Engineer: The target is a group II intron maturase-specific domain-containing protein: MNCRPSRSAKRKFKDKLRKLTSRKRPGTFHEIITKINQTTTGWINYYGISNMKSFIKDIQQWLHHRLRQLIWKRWKLVRTKYKMLRKYGINHEDAMKLANTRKGYWRVSLNDIIHRAIPNEKLRKWGLKDLSTLYELRYLKG

The starting design is a 91-residue minibinder: MSIKEIIKDLKKELKKMKKLEDKYVKAGDAEALQILIDEINEMIDFIEDKLDDDSISKKDLDELEDLLDDFEDLNFDVQFYKQIVELDLAE

Co-folded model of the target and the binder:
């Protein structure tokens, strides 16, 4: 395929998404999602006629991880983290554990508990375009 | 060794490992990428142990958390590209 992205093109794409999801990035969450969607739509429209399903799956999982970490950092205070985890359906024990942890277990617990609080479906409801869907639509078109 | 020196060393190591990842991906060296993954995981474990230290200031803990995130991002990058390198080698 003449339009297959090189390793360099894939790295540049990921680097741009990393910058857009920096834990220090200013702007509202909605503004960040809008810029992400513009970037992903443009990139996939350009390269999406090539077979890259595995790359799209992996980059989307990475992007969701980045967004969960960004949201977690923006909640900042233990009280806010607890309140938001409870709001998103996490029980008292898990919400207290995660909101107060700076322990060596936070990586494992954070991914599990945060994933339950902010599943992929919730990110989609907040406006994040599903990269697999964008890719499949583009690939079928062409 | 002071915590500030440790943080400085971690930043230096992160930069070095990013350069190694780029080098090994360009060379298609999946074995070197696996060794790098193992080393990154050791750095992650080290930082997680430091996050339990109650004597570390809140500012320094925040820097350690940022470094942990950066090493985890690099870990995903190395694993992602190791898989691509292996597929290229597998005909």
């Amino acid at each position: 395929m003449n339009c297959r992205p090189s390793r360099s093109a894939k790295r540049k794409f990921k680097d741009k998404l990393r910058k857009l999801t920096s834990r220090k990035r200013p702007g509202t969450f909605h503004e960040i999602i809008t810029k992400i969607n513009q970037t992903t739509t443009g990139w996939i429209n350009y390269y999406g006629i090539s077979n890259m399903k595995s790359f799209i799956k992996d980059i989307q999982q990475w992007l969701h991880h980045r967004l969960r970490q960004l949201i977690w950092k923006r909640w900042k205070l233990v009280r806010t983290k607890y309140k938001m985890l409870r709001k998103y359906g996490i029980n008292h024990e898990d919400a207290m554990k995660l909101a107060n942890t700076r322990k060596g277990y936070w990586r494992v617990s954070l991914n599990d508990i945060i994933h339950r609080a902010i599943p992929n479906e919730k990110l989609r409801k907040w406006g994040l375009k599903d990269l697999s869907t964008l890719y499949e639509l583009r690939y079928l078109k062409g | 060794m002071s915590i500030k020196e440790i943080i400085k060393d971690l930043k230096k190591e992160l930069k070095k490992m990013k350069k190694l990842e780029d080098k090994y991906v360009k060379a298609g060296d999946a074995e070197a990428l696996q060794i790098l993954i193992d080393e990154i995981n050791e750095m992650i474990d080290f930082i997680e142990d430091k996050l339990d230290d109650d004597s570390i200031s809140k500012k320094d803990l925040d820097e350690l958390e940022d470094l942990l995130d950066d090493f985890e991002d690099l870990n995903f990058d190395v694993q992602f590209y190791k898989q691509i390198v292996e597929l290229d080698l597998a005909e």

How does it sit?

Analyst: All the structures and binding effects here are computed predictions, not laboratory measurements. The binder lays helix 3 along the target, pairing acidic side chains with target lysines and arginines, while its F76 and F80 rest against the target helix bearing D58 and W62. Binder helix 1 reaches target R11, and helix 2 meets target K103 and R107.

Engineer: Binder F76, on helix 3, lies against target W62 and H65. Does F76S enhance binding?

Analyst: No, it reduces predicted binding, and the starting design remains the template, the best so far on which each step builds. The variant has no reliable placement, so the loss of aromatic packing is only a possible cause.

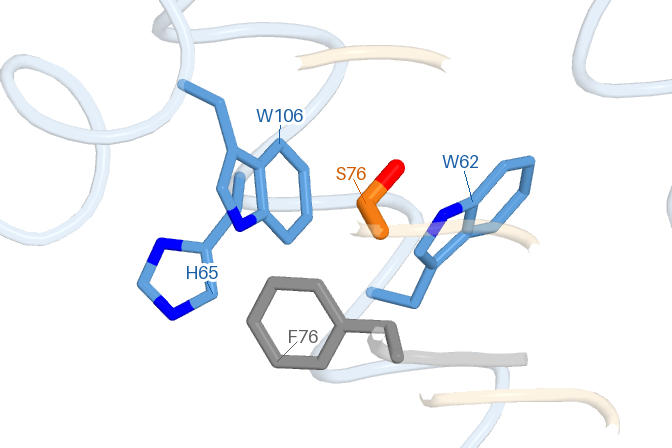
Binder F76S near target W62, H65 and W106, with the old side chain gray, the new one orange and target residues blue. Only one of the repeated predictions is pictured each time, with dashes for its possible hydrogen bonds; a bond that most other predictions lack is treated as absent in the text.

Engineer: The next step pairs F76S with F80M, a turn along the helix, where phenylalanine touches target D58. Does this variant retain less affinity than the template?

Analyst: No, it is predicted to hold far more, and becomes the template. Binder S76 hydrogen-bonds with target R66, makes a backbone hydrogen bond with W62 and touches W106. Binder M80 nestles among target K14, F55, D58, I59 and W62. Since F76S alone does worse, methionine makes the difference in this pairing, probably because its flexible, nonpolar chain fits where a rigid ring cannot. Whether serine helps alongside it is unresolved.

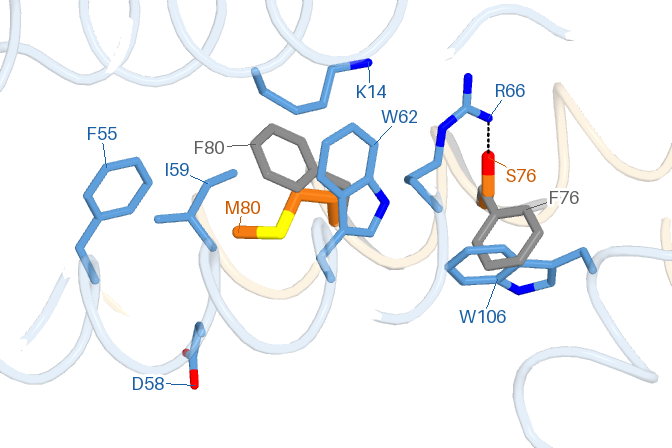
F80M and F76S, with the old binder laid onto the new pose, among target K14, F55, D58, I59, W62, R66 and W106.

Engineer: On helix 2, binder E48 forms salt bridges with target K103 and R107 and bonds to the G104 backbone. On helix 3, binder Y81 touches target R11 and hydrogen-bonds with K14 and D15. What is the expected outcome of E48D with Y81W?

Analyst: Probably much diminished binding. The shorter D48 keeps only the backbone bond, W81 lies against target R7, K10 and R11, and the binder shifts. Lost reach or added bulk could each be responsible.

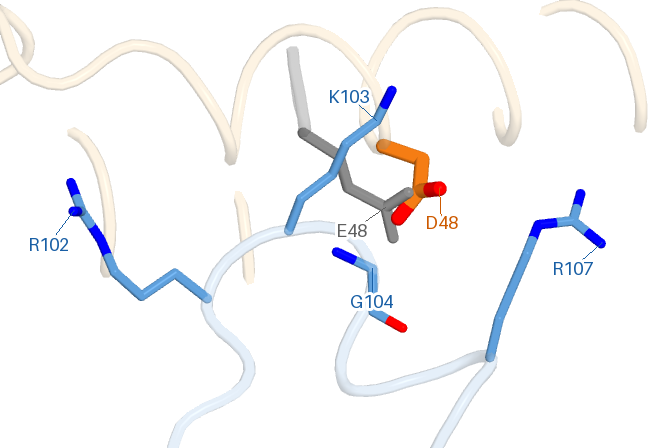
E48D beside target R102, K103, G104 and R107.

Engineer: Binder D69, on helix 3, pairs with target R23 and K73 and rests against Y105. Does D69Y enhance binding?

Analyst: No, predicted binding falls sharply. Tyrosine still touches target R23 and Y105, but both salt bridges vanish, suggesting that packing cannot replace a negative charge between these basic residues.

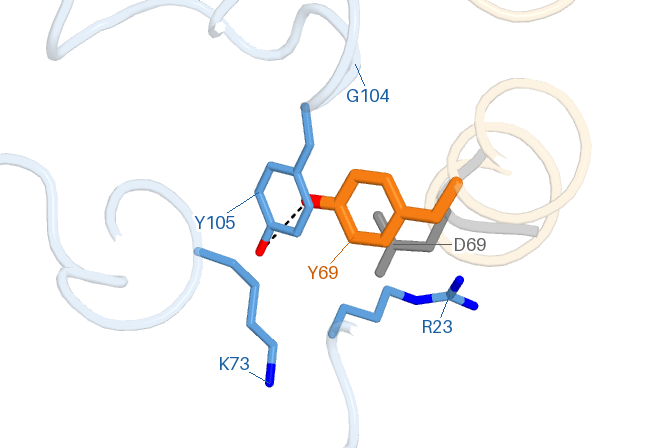
D69Y with target R23, K73, G104 and Y105.

Engineer: Binder D77, further along helix 3, bridges target K14 and R18. Does D77E retain less affinity than the template?

Analyst: Yes, far less is predicted. No dependable bound arrangement emerges, so contacts cannot explain the result. The charge is the same, which hints that the extra methylene is hard to accommodate.

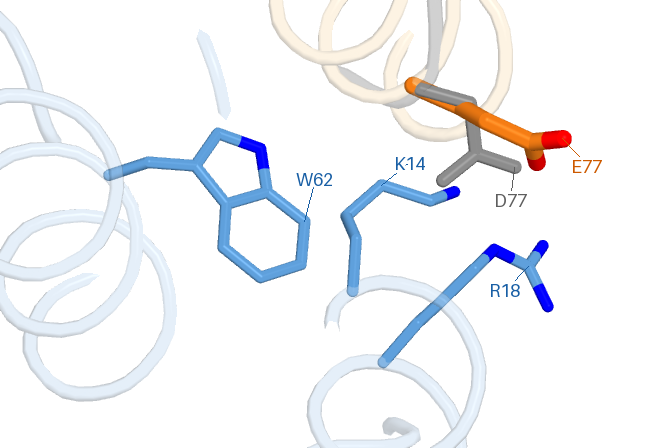
D77E laid onto the earlier design's pose, near target K14, R18 and W62.

Engineer: Binder Q83, late in helix 3, touches target D58. What should we expect from Q83K?

Analyst: Probably improved binding, and K83 joins the template. Lysine touches the same aspartate. Opposite charges may attract, but no salt bridge appears, so the contacts alone don't explain the gain.

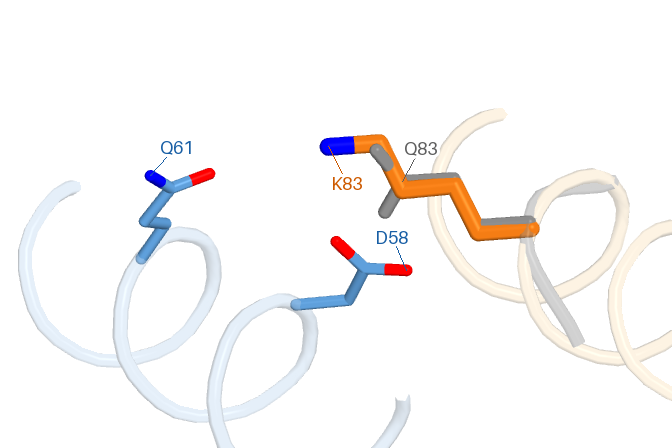
Q83K beside target D58 and Q61.

Engineer: Binder E72, on helix 3, lies against target G104, W106 and R107 and hydrogen-bonds to the backbone from Y105 to R107. Does E72M enhance binding?

Analyst: No, it reduces modelled binding. Methionine touches only target W106. A carboxylate can accept hydrogen bonds from exposed backbone amides at the start of a helix, and methionine is probably a poor substitute in that role.

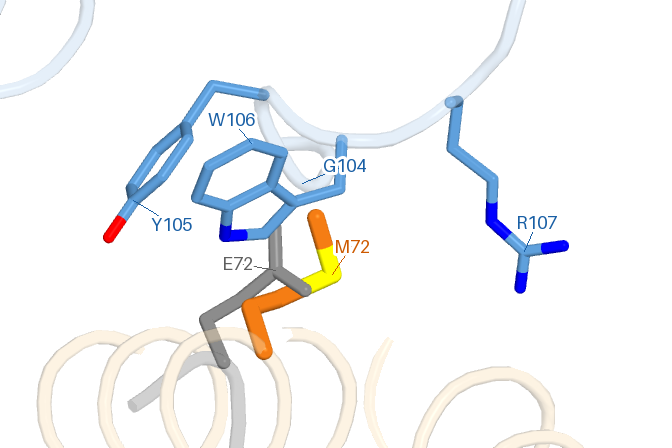
E72M against target G104, Y105, W106 and R107.

Engineer: Binder E48 pairs with target K103 and R107, and binder D69 with target R23 and K73. Does E48L with D69H retain less affinity?

Analyst: Yes, it is predicted to retain less. L48 still touches target K103, and H69 target R23 and Y105, but their salt bridges and the bond to target G104 are gone. Removing the charges probably hurts, though neither change can be blamed separately.

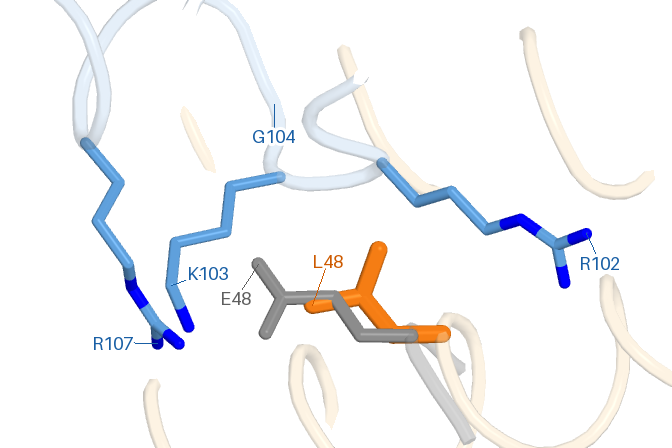
E48L near target R102, K103, G104 and R107.

Engineer: With K83 in the template, binder D69 still bridges target R23 and K73. What is the expected outcome of D69Y in this setting?

Analyst: Probably diminished binding. The ring lies against target R23, K73 and Y105 without pairing charges, which again points to a need for the acid.

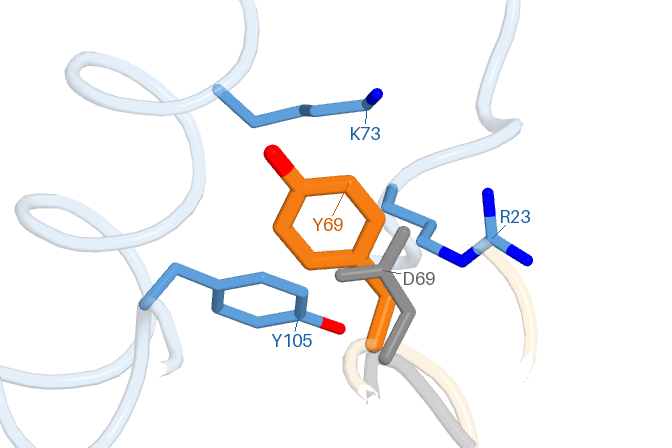
D69Y among target R23, K73 and Y105.

Engineer: Binder M80 is surrounded by target K14, F55, D58, I59 and W62. Does M80H enhance binding?

Analyst: No, it greatly reduces predicted binding, and the binder cannot be placed with confidence. A rigid, polar ring plausibly suits this largely nonpolar pocket poorly.

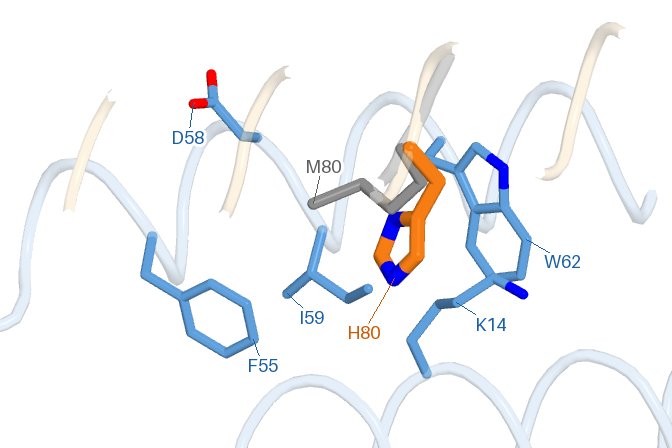
M80H laid onto the earlier design's pose, with target K14, F55, D58, I59 and W62.

Engineer: Does M80Q, replacing the methionine in that same pocket, retain less affinity than the template?

Analyst: Yes, its computed affinity is far lower, again without a trustworthy placement. Glutamine resembles methionine in length and flexibility, so its polar amide is the likely problem.

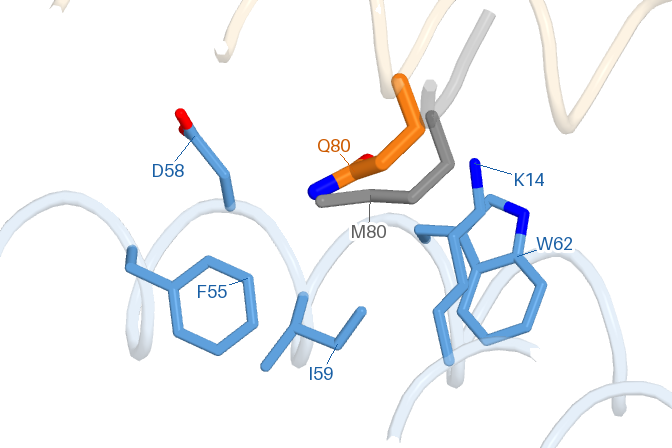
M80Q with target K14, F55, D58, I59 and W62.

Engineer: Binder V25, on helix 1, touches target R11, while binder S76 bonds with target W62 and R66 and touches W106. What is expected of V25D with S76V?

Analyst: Probably diminished binding. D25 gains a salt bridge to target R11 and a backbone hydrogen bond with R7, but V76 keeps only the contact with target W106. Losing serine's bonds may outweigh the new pairing, although this step doesn't separate the changes.

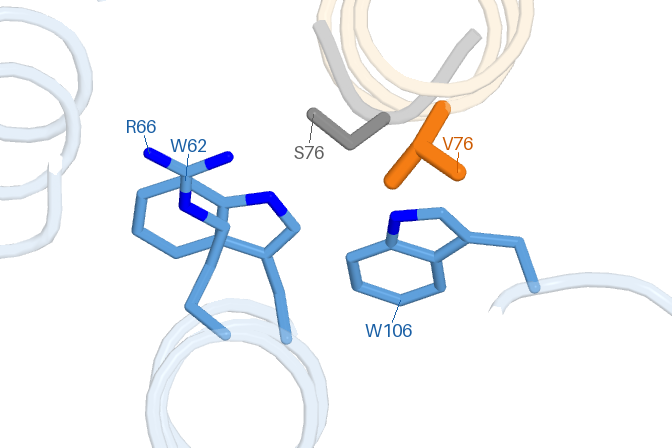
S76V beside target W62, R66 and W106.

Engineer: The template therefore still has V25 against target R11. Does V25E enhance binding?

Analyst: Yes, it enhances predicted binding and is carried forward. E25 keeps that contact, forms salt bridges with both target R7 and R11, and adds a backbone hydrogen bond with R7. Glutamate seems to have the charge and reach to engage both arginines.

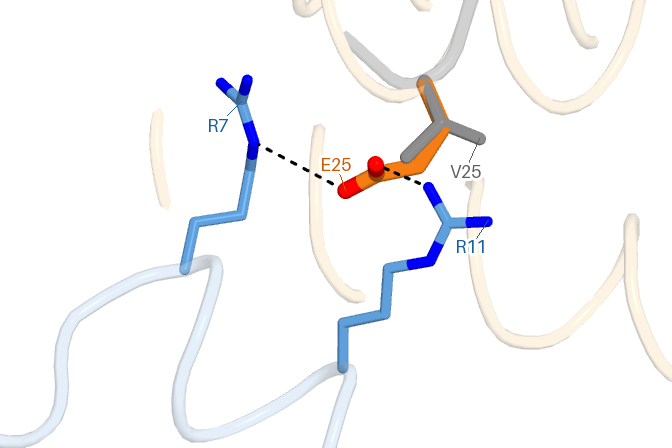
V25E with target R7 and R11.

Engineer: Binder D45, on helix 2, pairs with target R107, and binder M80 fills the pocket by target F55. Does D45E with M80I retain less affinity?

Analyst: Yes, it is predicted to retain far less. E45 only grazes target R107, while I80 loses target F55 but keeps the other pocket contacts. The longer acid may be misaligned, or the branched isoleucine too short, or both.

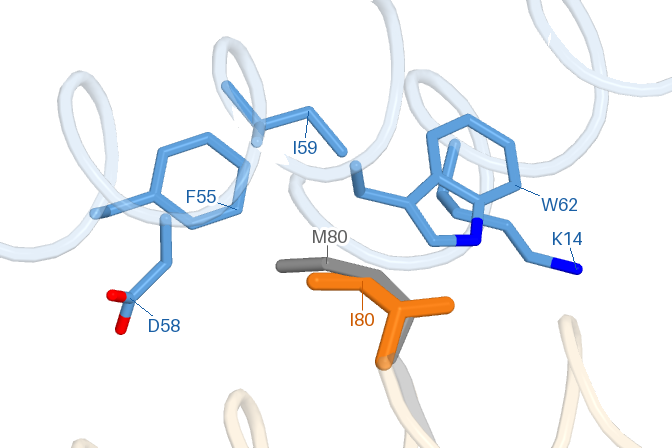
M80I among target K14, F55, D58, I59 and W62.

Engineer: Binder Y81 rests against target R11, K14 and D15, hydrogen-bonding with the latter two. What is the expected outcome of Y81D?

Analyst: Probably improved binding, so D81 enters the template. It forms salt bridges with target R11 and K14, suggesting that this basic patch prefers an acid to a ring. The gain comes despite binder D77 now lying near the like-charged target D15.

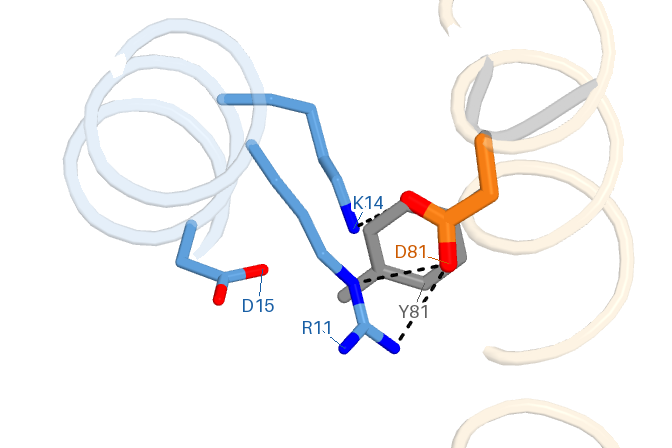
Y81D beside target R11, K14 and D15.

Engineer: Binder I84, on helix 3, sits against target R7, K10 and F55. Does I84Q enhance binding?

Analyst: No, modelled binding drops steeply. Glutamine merely brushes target K10, the binder shifts, and its N41 and I44 lose hold of target R107. Isoleucine's nonpolar bulk probably helps seat the whole binder.

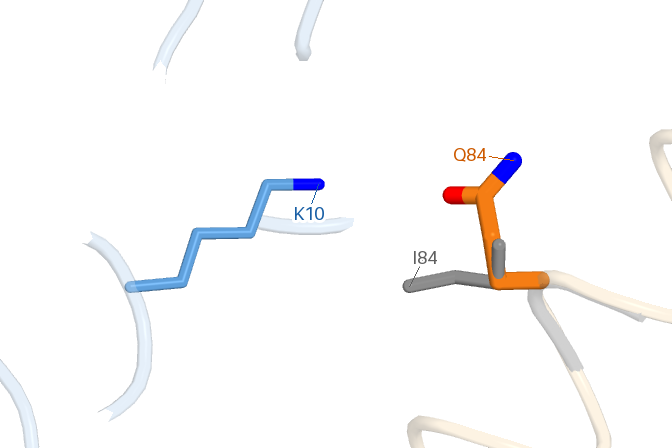
I84Q near target K10, with the old binder laid onto the new pose.

Engineer: Binder D73, midway along helix 3, bridges target R23 and R66 and hydrogen-bonds with Y105. Does D73E retain less affinity than the template?

Analyst: Yes, it is expected to retain less. E73 engages target R23 but gives up R66 and Y105. The shorter aspartate apparently holds its charge where these partners can share it.

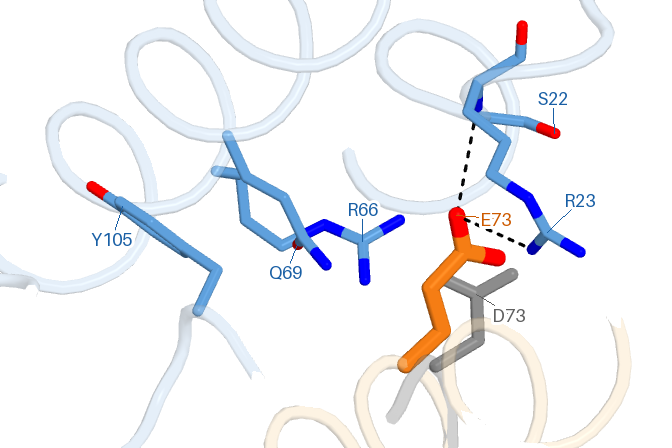
D73E with target S22, R23, R66, Q69 and Y105.

Engineer: Which design ranks best overall?

Analyst: The one carrying V25E, F76S, F80M, Y81D and Q83K, which has a confidently modelled interface and is predicted to bind far better than the start: MSIKEIIKDLKKELKKMKKLEDKYEKAGDAEALQILIDEINEMIDFIEDKLDDDSISKKDLDELEDLLDDFEDLNSDVQMDKKIVELDLAE

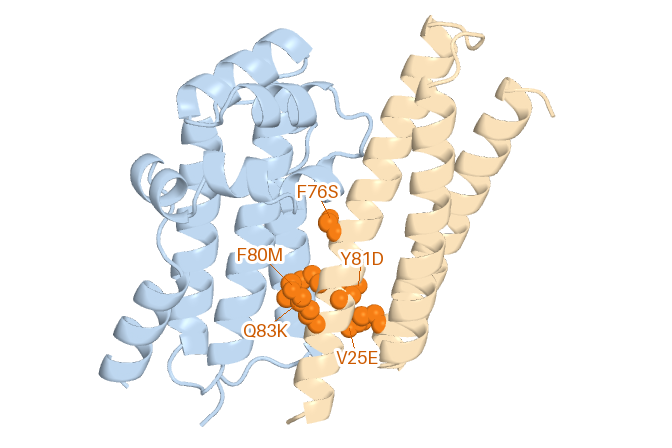
The final complex, with the target pale blue, the binder pale orange and side chains that differ from the start as orange spheres.

Engineer: What does this target want from a binder?

Analyst: The predictions favor nonpolar anchors amid well-placed acids. On binder helix 3, methionine at 80 fills the pocket by target F55, I59 and W62, with isoleucine at 84 nearby. Serine at 76 works in the company of M80, and lysine at 83 suits the spot beside target D58.

For the basic surface around them, they favor binder aspartates at 69, 73, 77 and 81 and glutamate at 25. Binder E72 holds the target backbone from Y105 to R107. Binder D45 and E48 pair with target R107, though the evidence for them comes only from combined changes.

They disfavor polar residues at binder positions 80 and 84, removing the charge at 69 or 72, and lengthening the aspartates at 73 or 77. Against this target, an acid's reach appears to matter along with its charge.